The surface covered by the nanobody in this study lay on the bacterial mRNA interferase RelE/StbE, and took in a strand near the N-terminus, the helices beside it and short stretches of loop.

Target sequence: MSSYTIVLAFKAQKQLDKFSDHIATPILEAIANLAEDPRPSGCKKLKGRDGYRIRTGNYRIIYEIFDTDLVIDVVAVGHRKDIYE

Starting nanobody sequence: QVQLVETGGGLVQPGGSLRLSCTASGFSFRFFGMNWVRQAPGKGLEWLSGIRGGTGKTYYADSVKGRFTISRDNAKNTLYLQMNSLQPDDTAVYFCAKDRGLYSPNPGDIDALDYWGQGTQVTVSS

A model of the two together, with the target as the first chain:
Amino acid sequence: MSSYTIVLAFKAQKQLDKFSDHIATPILEAIANLAEDPRPSGCKKLKGRDGYRIRTGNYRIIYEIFDTDLVIDVVAVGHRKDIYE
Amino acid sequence: QVQLVETGGGLVQPGGSLRLSCTASGFSFRFFGMNWVRQAPGKGLEWLSGIRGGTGKTYYADSVKGRFTISRDNAKNTLYLQMNSLQPDDTAVYFCAKDRGLYSPNPGDIDALDYWGQGTQVTVSS
């Protein structure tokens, strides 16, 4: 089973810093699960840009997949009303 | 600027215990994996243990499993290594090191560690 390295872009780090631990924890768990399944059931390829989106509750996680390097770059995290596709 | 500062090293007798601390600043500590690595005199770097950001899952090299315990306190931005049953071949400089990301799939891959502390000396001798 291939596992990916997960990195957080600066924007995603700043967005996560705004959340309390109880909000951030399930988001971080969903992100961590991408390491073993980068295209989970329910992920969506974004329109008009590179990358994918997954959801956890009312939050969306925007990420890019680099299969050759086995890297996932989490580019943005936020409440679904604040994240536009 | 990222800074990692190790403390808690010293001289201990065989069979003894030490607790190392690493205080982190300059980054959002709770999101990044943290690691302990040592370098014995005249030898290369040996990865010992890591702890994931987020979930806090822990990993150990076989050489220290059962004797060393990694932990973190995200509220204090501090990484710990509890070392028990120390023997002379545990003598080394011990480094705290940060993963470049939330998760690295290959525990012990030193190339995934982007920032390092300056180290703290541990000496196990009679």

Every structure and every verdict on binding came from a computed prediction of the interface, and none was measured. Each design added one mutation to the template, meaning the best design so far, and replaced it only if predicted to bind better. Residues are numbered sequentially along each chain, without an antibody numbering scheme.

## Design 1: G54M

Gly54, in the nanobody's CDR2, became methionine. The starting design could not be placed reliably on the target, so the glycine's contacts were unknown. In the prediction, the G54M variant looked like neither a better nor a worse binder than the template, and it was set aside. Met54 lay against the target's Asp21, Thr25 and Leu28, but these contacts brought no evident benefit.

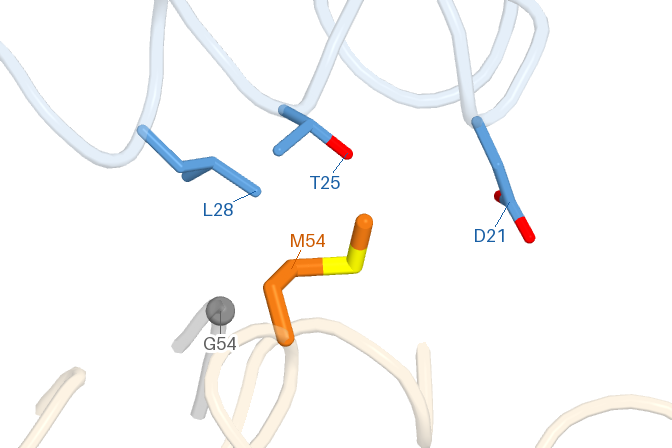
G54M is shown with the old residue in gray, the new side chain in orange and the target's Asp21, Thr25 and Leu28 in blue. Only one of the repeated predictions is pictured each time, with dashes for its possible hydrogen bonds; some don't hold up in repeat predictions, and the text doesn't count them.

## Design 2: R30Y

Tyrosine replaced Arg30 in CDR1, whose partners were likewise undefined. Per the model, R30Y probably impaired recognition of the target, and arginine stayed. The variant's placement was also uncertain, so contacts could not explain the result. Losing the positive charge may have mattered.

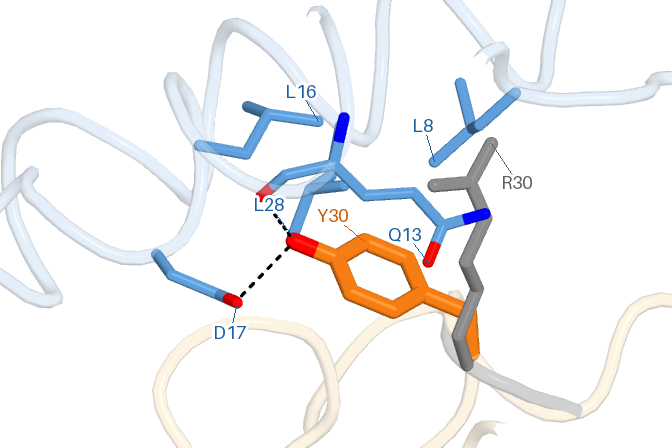
R30Y is shown near the target's Leu8, Gln13, Leu16, Asp17 and Leu28, with the old binder laid onto the new pose.

## Design 3: R30N

The same Arg30, still without known contacts, became the short, neutral asparagine. Swapped into the template, R30N weakened predicted binding and was dropped. Again no trustworthy complex emerged. With both an aromatic ring and a small amide falling short, arginine's particular combination of reach and charge seemed useful.

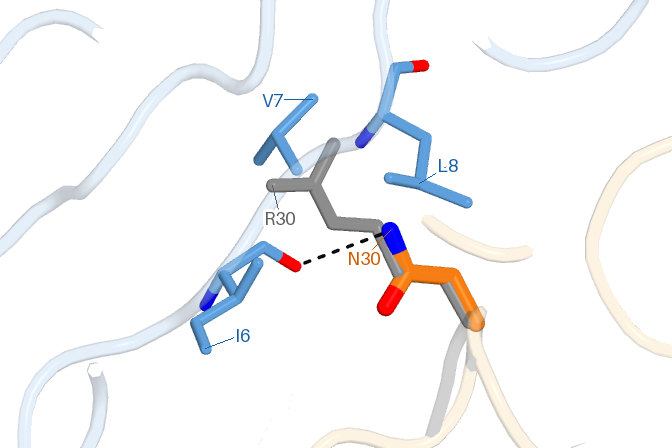
R30N is shown near the target's Ile6, Val7 and Leu8, with the old binder superimposed on the new pose.

## Design 4: F31R

Arginine took the place of Phe31 in CDR1, for which no contacts could be assigned. Set against the template, F31R was computed to bind worse and was rejected. The binding geometry remained unresolved, though one possibility was that a charge had landed where a nonpolar group was preferred.

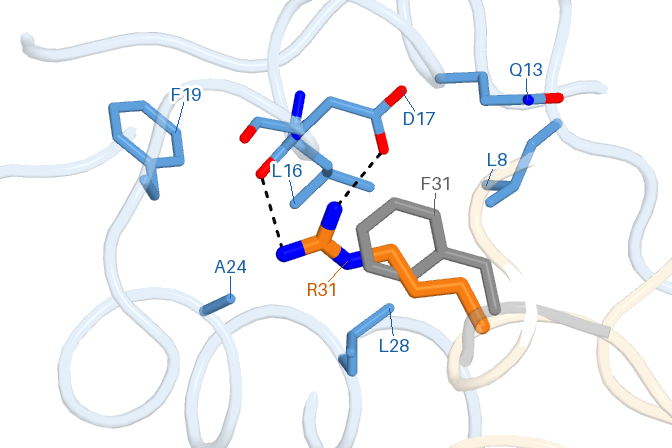
F31R is shown with the target's Leu8, Gln13, Leu16, Asp17, Phe19, Ala24 and Leu28.

## Design 5: R100H

Arg100 in CDR3, also without defined partners, became histidine. The prediction for R100H amounted to a neutral change, so the template stood. His100 only grazed the target's Thr5 and Val7, suggesting a peripheral position that could accept a smaller, mostly uncharged side chain.

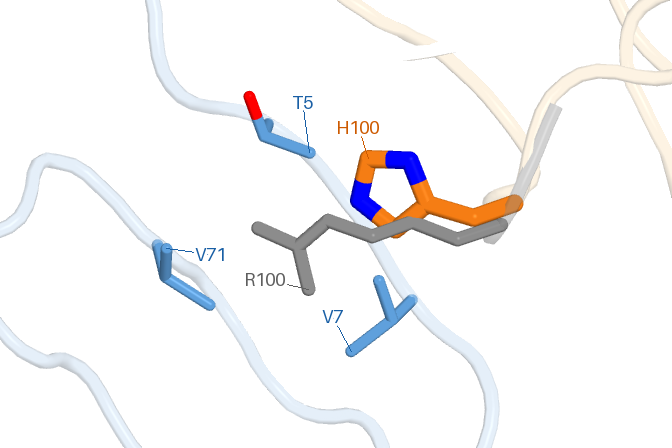
R100H is shown beside the target's Thr5, Val7 and Val71.

## Design 6: L102I

Leu102 in CDR3, whose contacts were unknown, became its isomer isoleucine. The L102I variant looked like a far better binder in the model and became the template.

The complex now had a credible geometry. Ile102 formed a backbone-to-backbone hydrogen bond with the target's Ile6 and rested against Ile6 and Leu8. Isoleucine branches at its beta carbon and favors an extended backbone, which may have helped CDR3 pair with the target's strand. Without a reliable earlier structure, that remained an inference.

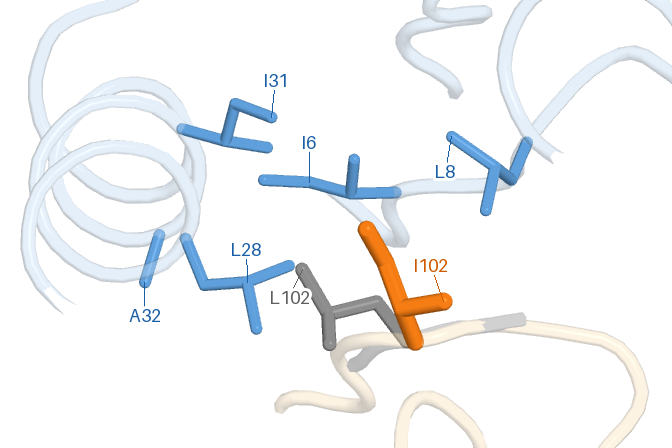
L102I is shown with the target's Ile6, Leu8, Leu28, Ile31 and Ala32.

## Design 7: F31M

Methionine replaced the nanobody's Phe31, which in the new template contacted the target's Leu16, Asp17 and Leu28. According to the model, F31M probably impaired recognition severely, and it was discarded. Met31 kept Leu16 and Asp17 but lost Leu28. Among other shifts, the nanobody's Arg30 lost its hydrogen bond to the backbone of the target's Asp17. A slender, flexible chain may have filled the space between the target's leucines poorly.

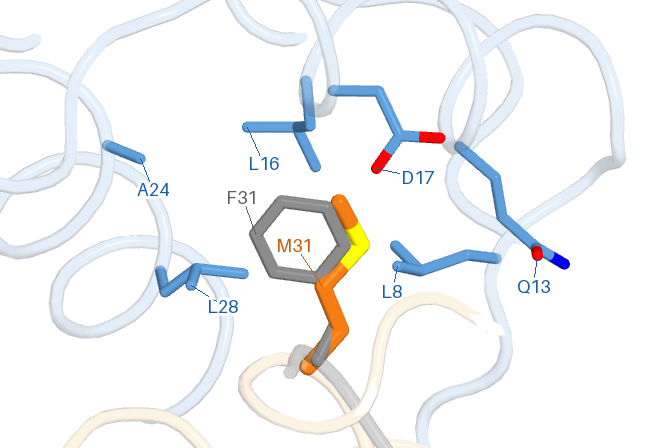
F31M is shown among the target's Leu8, Gln13, Leu16, Asp17, Ala24 and Leu28.

## Design 8: R100E

Glutamate reversed the charge of the nanobody's Arg100, which only brushed the target's Thr5, Val7 and Val71. Introduced into the template, R100E sharply reduced predicted binding and was not kept. Glu100 still skimmed Thr5 and Val7, and small shifts elsewhere did little to explain so large a loss. Since histidine had been tolerated in the starting design, the negative charge was a likelier cause than the absence of arginine.

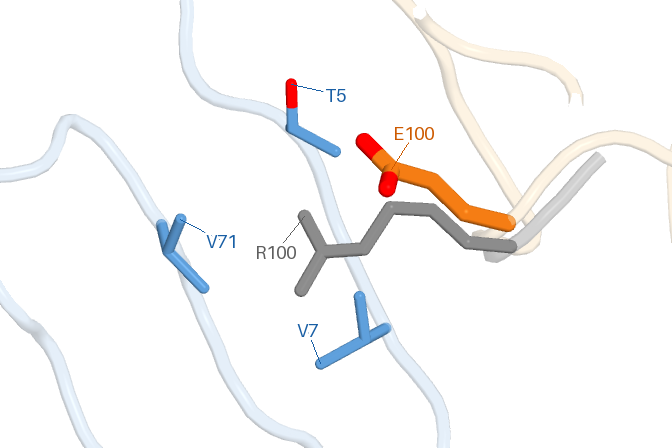
R100E is shown next to the target's Thr5, Val7 and Val71.

## Design 9: R30K

The nanobody's Arg30 became lysine. In the template, the arginine formed a salt bridge with the target's Asp21 and hydrogen bonds to the backbone of Leu16, Asp17 and Phe19. Compared with the template, R30K came out far worse in predicted binding, so arginine remained.

Lys30 preserved the salt bridge but none of those hydrogen bonds. Charge alone was apparently insufficient: arginine's flat guanidinium group can donate to backbone carbonyls across a span that lysine's amine cannot readily cover.

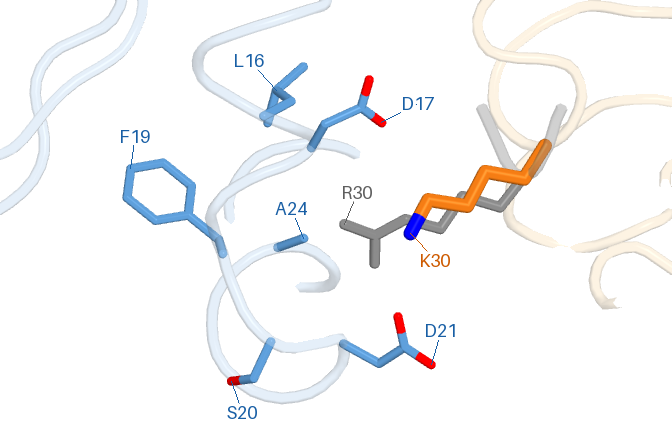
R30K is shown with the target's Leu16, Asp17, Phe19, Ser20, Asp21 and Ala24.

## Design 10: Y103Q

Glutamine replaced Tyr103 in CDR3, which shared a backbone hydrogen bond with the target's Ile6 and lay against Ile6 and Ala35. In sum, Y103Q was a large predicted setback and was dropped. The nanobody could no longer be positioned with confidence, hinting that a flexible polar side chain could not anchor the loop as the ring had.

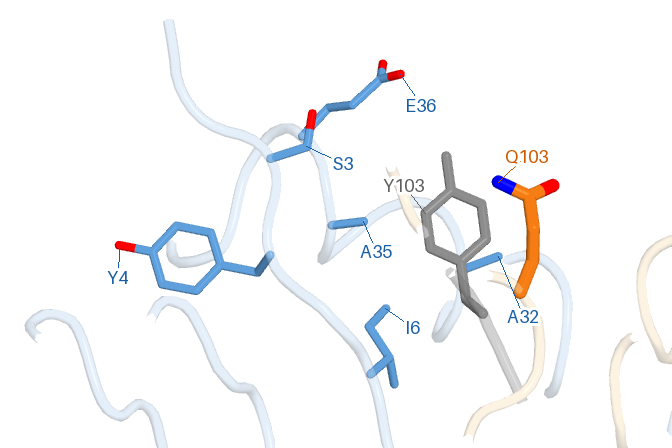
Y103Q is shown with the target's Ser3, Tyr4, Ile6, Ala32, Ala35 and Glu36.

## Design 11: G101V

Gly101 in CDR3, which made only glancing contact with the target's Ile6 and Val7, became valine. The G101V variant was modelled as a better binder and became the template, with L102I retained.

Val101 settled against the target's Thr5 and Val7. The nanobody's Thr55 and Tyr103 gained contact with the target's Glu29 and Ala32, respectively, while its Phe32 left the target's Leu8 and Gln13. Valine probably both covered more of the strand and steadied a backbone that glycine had left flexible.

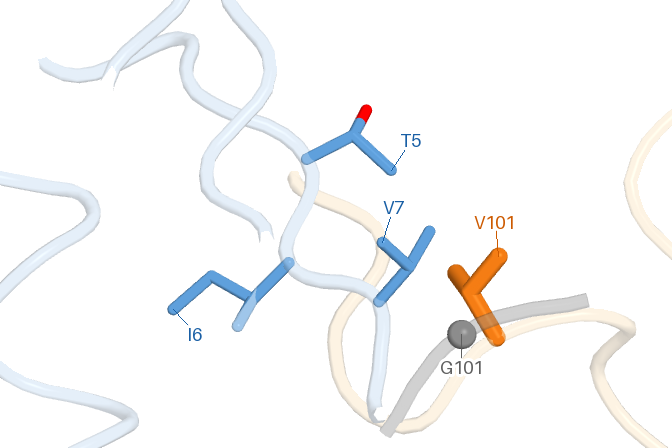
G101V is shown alongside the target's Thr5, Ile6 and Val7.

## Design 12: Y103L

Leucine replaced the nanobody's Tyr103, which now touched the target's Ile6, Ala32 and Ala35. Per the model, Y103L probably did great harm to recognition, and tyrosine stayed. Leu103 kept the backbone hydrogen bond and contact with Ile6 but missed the alanines, and the nanobody's Pro105 lost the target's Tyr4. Being hydrophobic seemed inadequate without the ring's reach and flat face.

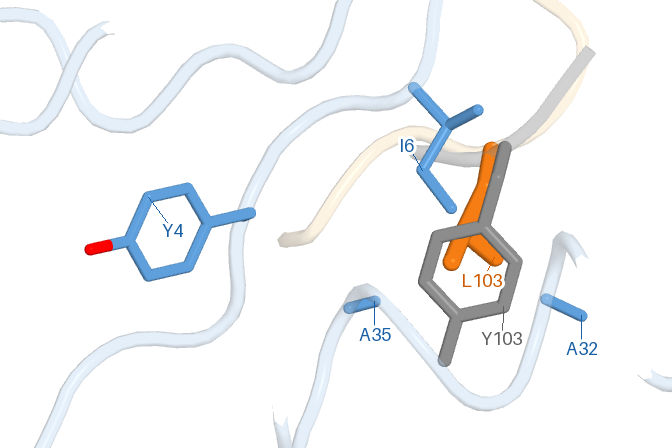
Y103L is shown with the target's Tyr4, Ile6, Ala32 and Ala35.

## Design 13: I102F

The nanobody's Ile102, hydrogen-bonded to the target's Ile6 and touching Ile6 and Leu8, became phenylalanine. Swapped into the template, I102F boosted predicted binding and was carried forward with G101V.

Phe102 kept those interactions and also reached the target's helical residues Leu28, Ile31 and Ala32. The larger ring appeared to fill a hydrophobic groove between strand and helix. That presumably outweighed the loss of hydrogen bonds from the nanobody's Arg30 to the backbone of the target's Asp17 and Phe19.

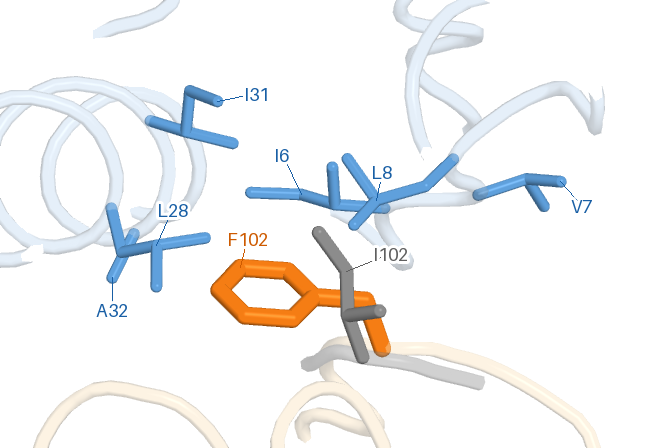
I102F is shown among the target's Ile6, Val7, Leu8, Leu28, Ile31 and Ala32.

## Design 14: R52V

Valine replaced Arg52 in CDR2, which had no consistent contact with the target. Relative to the template, R52V was computed to bind far worse and was rejected. Val52 had no lasting partner either, so the contacts offered no explanation. An indirect role for the arginine, such as supporting the neighboring loops, was possible.

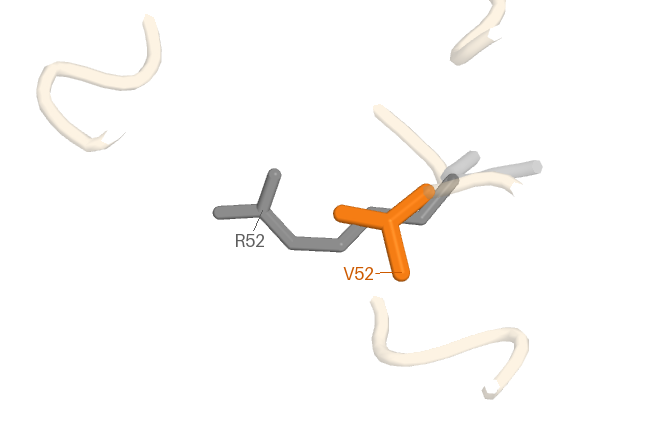
R52V is shown in close-up, with no target residue near enough to be drawn.

## Design 15: Y103G

Mutation to glycine removed the side chain of the nanobody's Tyr103, which had covered the target's Ile6, Ala32 and Ala35. The computed verdict on Y103G was a major setback, leaving the template unchanged. Gly103 retained only the backbone hydrogen bond with Ile6. Together with the glutamine and leucine results, this suggested that strand pairing needed the support of a broad ring here.

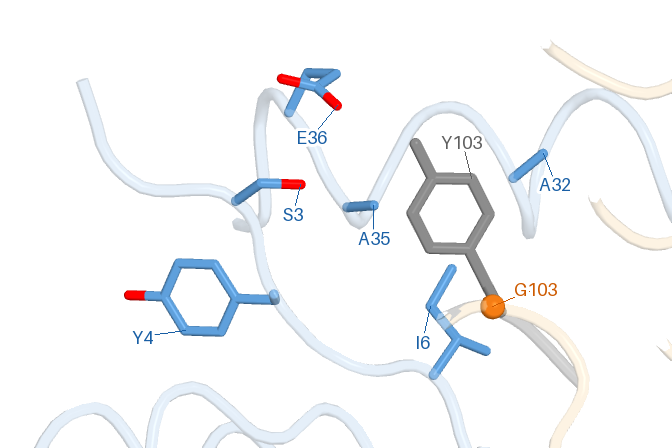
Y103G is shown near the target's Ser3, Tyr4, Ile6, Ala32, Ala35 and Glu36.

## Design 16: F102E

Glutamate replaced the nanobody's Phe102, which sat among the target's Ile6, Leu8, Leu28, Ile31 and Ala32. The F102E variant looked like a worse binder in the prediction and was discarded.

Glu102 touched the target's Val7 and Leu8 and hydrogen-bonded to Gln13 and the Leu8 backbone, but gave up Ile6, Leu28, Ile31 and Ala32. The nanobody's Arg30 also switched its salt bridge from the target's Asp21 to Asp17. The new polar bonds apparently could not repay the cost of vacating the groove.

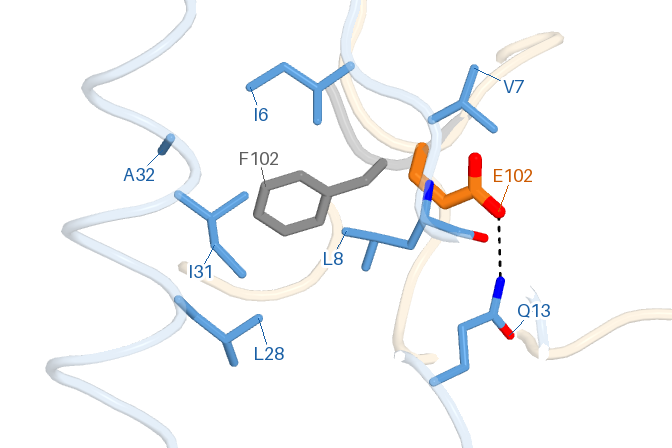
F102E is shown with the target's Ile6, Val7, Leu8, Gln13, Leu28, Ile31 and Ala32.

## Design 17: V101T

The nanobody's Val101, resting on the target's Thr5 and Val7, became threonine, which has a similar shape with a hydroxyl in place of a methyl. The model indicated that V101T probably impaired recognition, so valine stayed. Thr101 touched the same residues, leaving polarity as the likely cause: partly burying a hydroxyl is costly when no hydrogen bond replaces those it made with water.

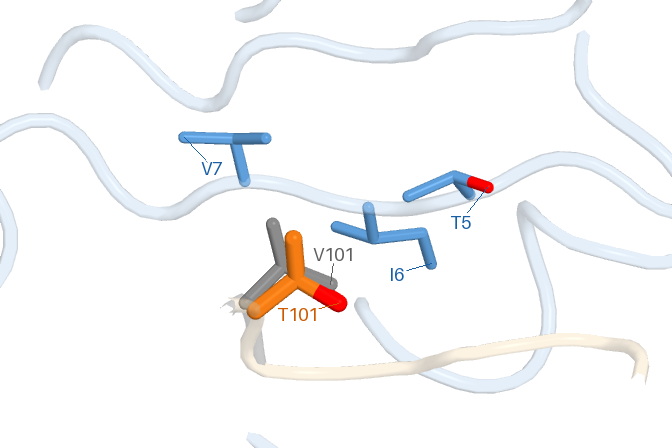
V101T is shown beside the target's Thr5, Ile6 and Val7.

## Design 18: P105W

Tryptophan replaced Pro105 in CDR3, which lay along the target's Ser3, Tyr4 and Thr5. Placed in the template, P105W greatly weakened predicted binding and was dropped. Despite its size, Trp105 contacted only Ser3. Proline's compact ring may have fitted this spot more closely, and its rigidity may also have held the loop in shape.

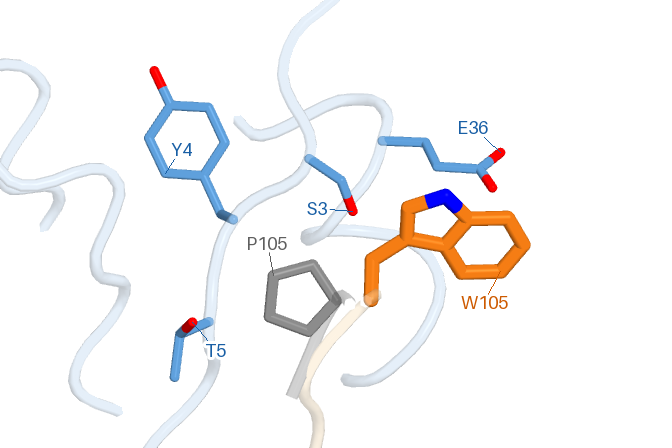
P105W is shown with the target's Ser3, Tyr4, Thr5 and Glu36.

## Design 19: F31L

Leucine replaced the nanobody's Phe31, which by now touched the target's Leu8, Gln13, Leu16, Asp17 and Leu28. Set against the template, F31L was computed to bind better and was adopted.

Leu31 kept all those partners except Asp17, and so held on to Leu28, which methionine had lost in an earlier template. The nanobody's Arg30 regained its hydrogen bond to the backbone of the target's Phe19. A compact, branched side chain may have filled the patch while giving the neighboring arginine room to settle.

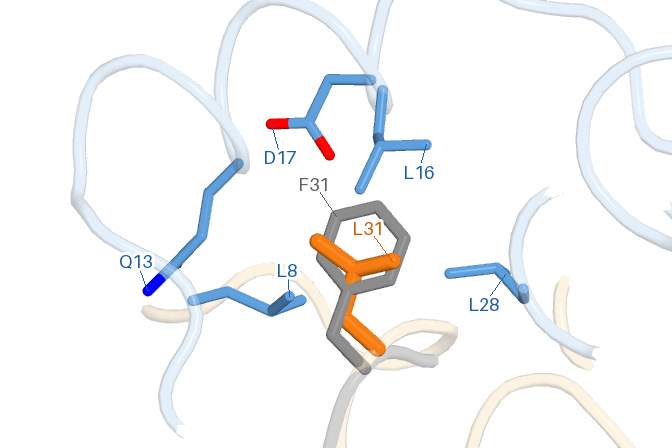
F31L is shown among the target's Leu8, Gln13, Leu16, Asp17 and Leu28.

## What the predictions favored

The best design was F31L+G101V+L102F, with position 102 reached by way of isoleucine. It was predicted to bind far better than the starting nanobody, with a confidently modelled interface.

Final sequence: QVQLVETGGGLVQPGGSLRLSCTASGFSFRLFGMNWVRQAPGKGLEWLSGIRGGTGKTYYADSVKGRFTISRDNAKNTLYLQMNSLQPDDTAVYFCAKDRVFYSPNPGDIDALDYWGQGTQVTVSS

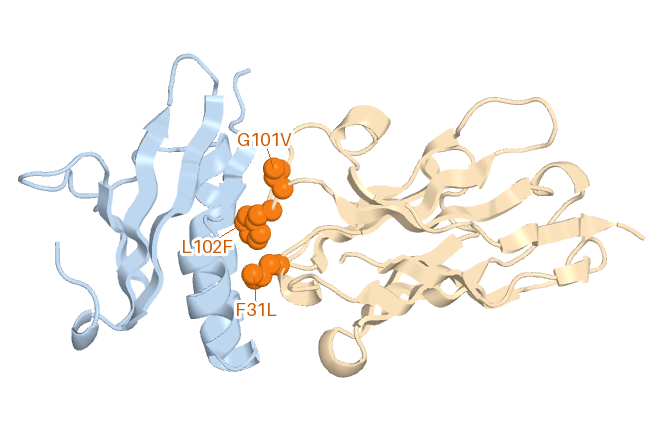
The whole final complex is shown with the target in pale blue, the binder in pale orange and the side chains of F31L+G101V+L102F as orange spheres.

The predictions favored a CDR3 that paired its backbone with the target's Ile6 and covered the surrounding nonpolar surface. In the nanobody, that meant a small hydrophobic valine at 101 over the strand, a phenylalanine at 102 reaching between strand and helix, a tyrosine ring at 103 extending to the target's Ala32 and Ala35, and a compact proline at 105.

In CDR1, they favored arginine at 30, which engaged both the target's Asp21 and the nearby backbone, and leucine at 31, against the target's Leu8, Leu16 and Leu28. The nanobody's Ser28, Phe32 and Thr55 added contacts with the target's Asp17, Gln13 and Glu29, respectively, but were never varied.

The predictions argued against giving the nanobody glutamate at 100 or 102, a hydroxyl at 101, arginine or methionine at 31, a smaller nonaromatic residue at 103, or bulky tryptophan at 105. They also favored keeping Arg30, for which even lysine was a poor substitute, and treating Arg52 with caution although it had no steady contact with the target.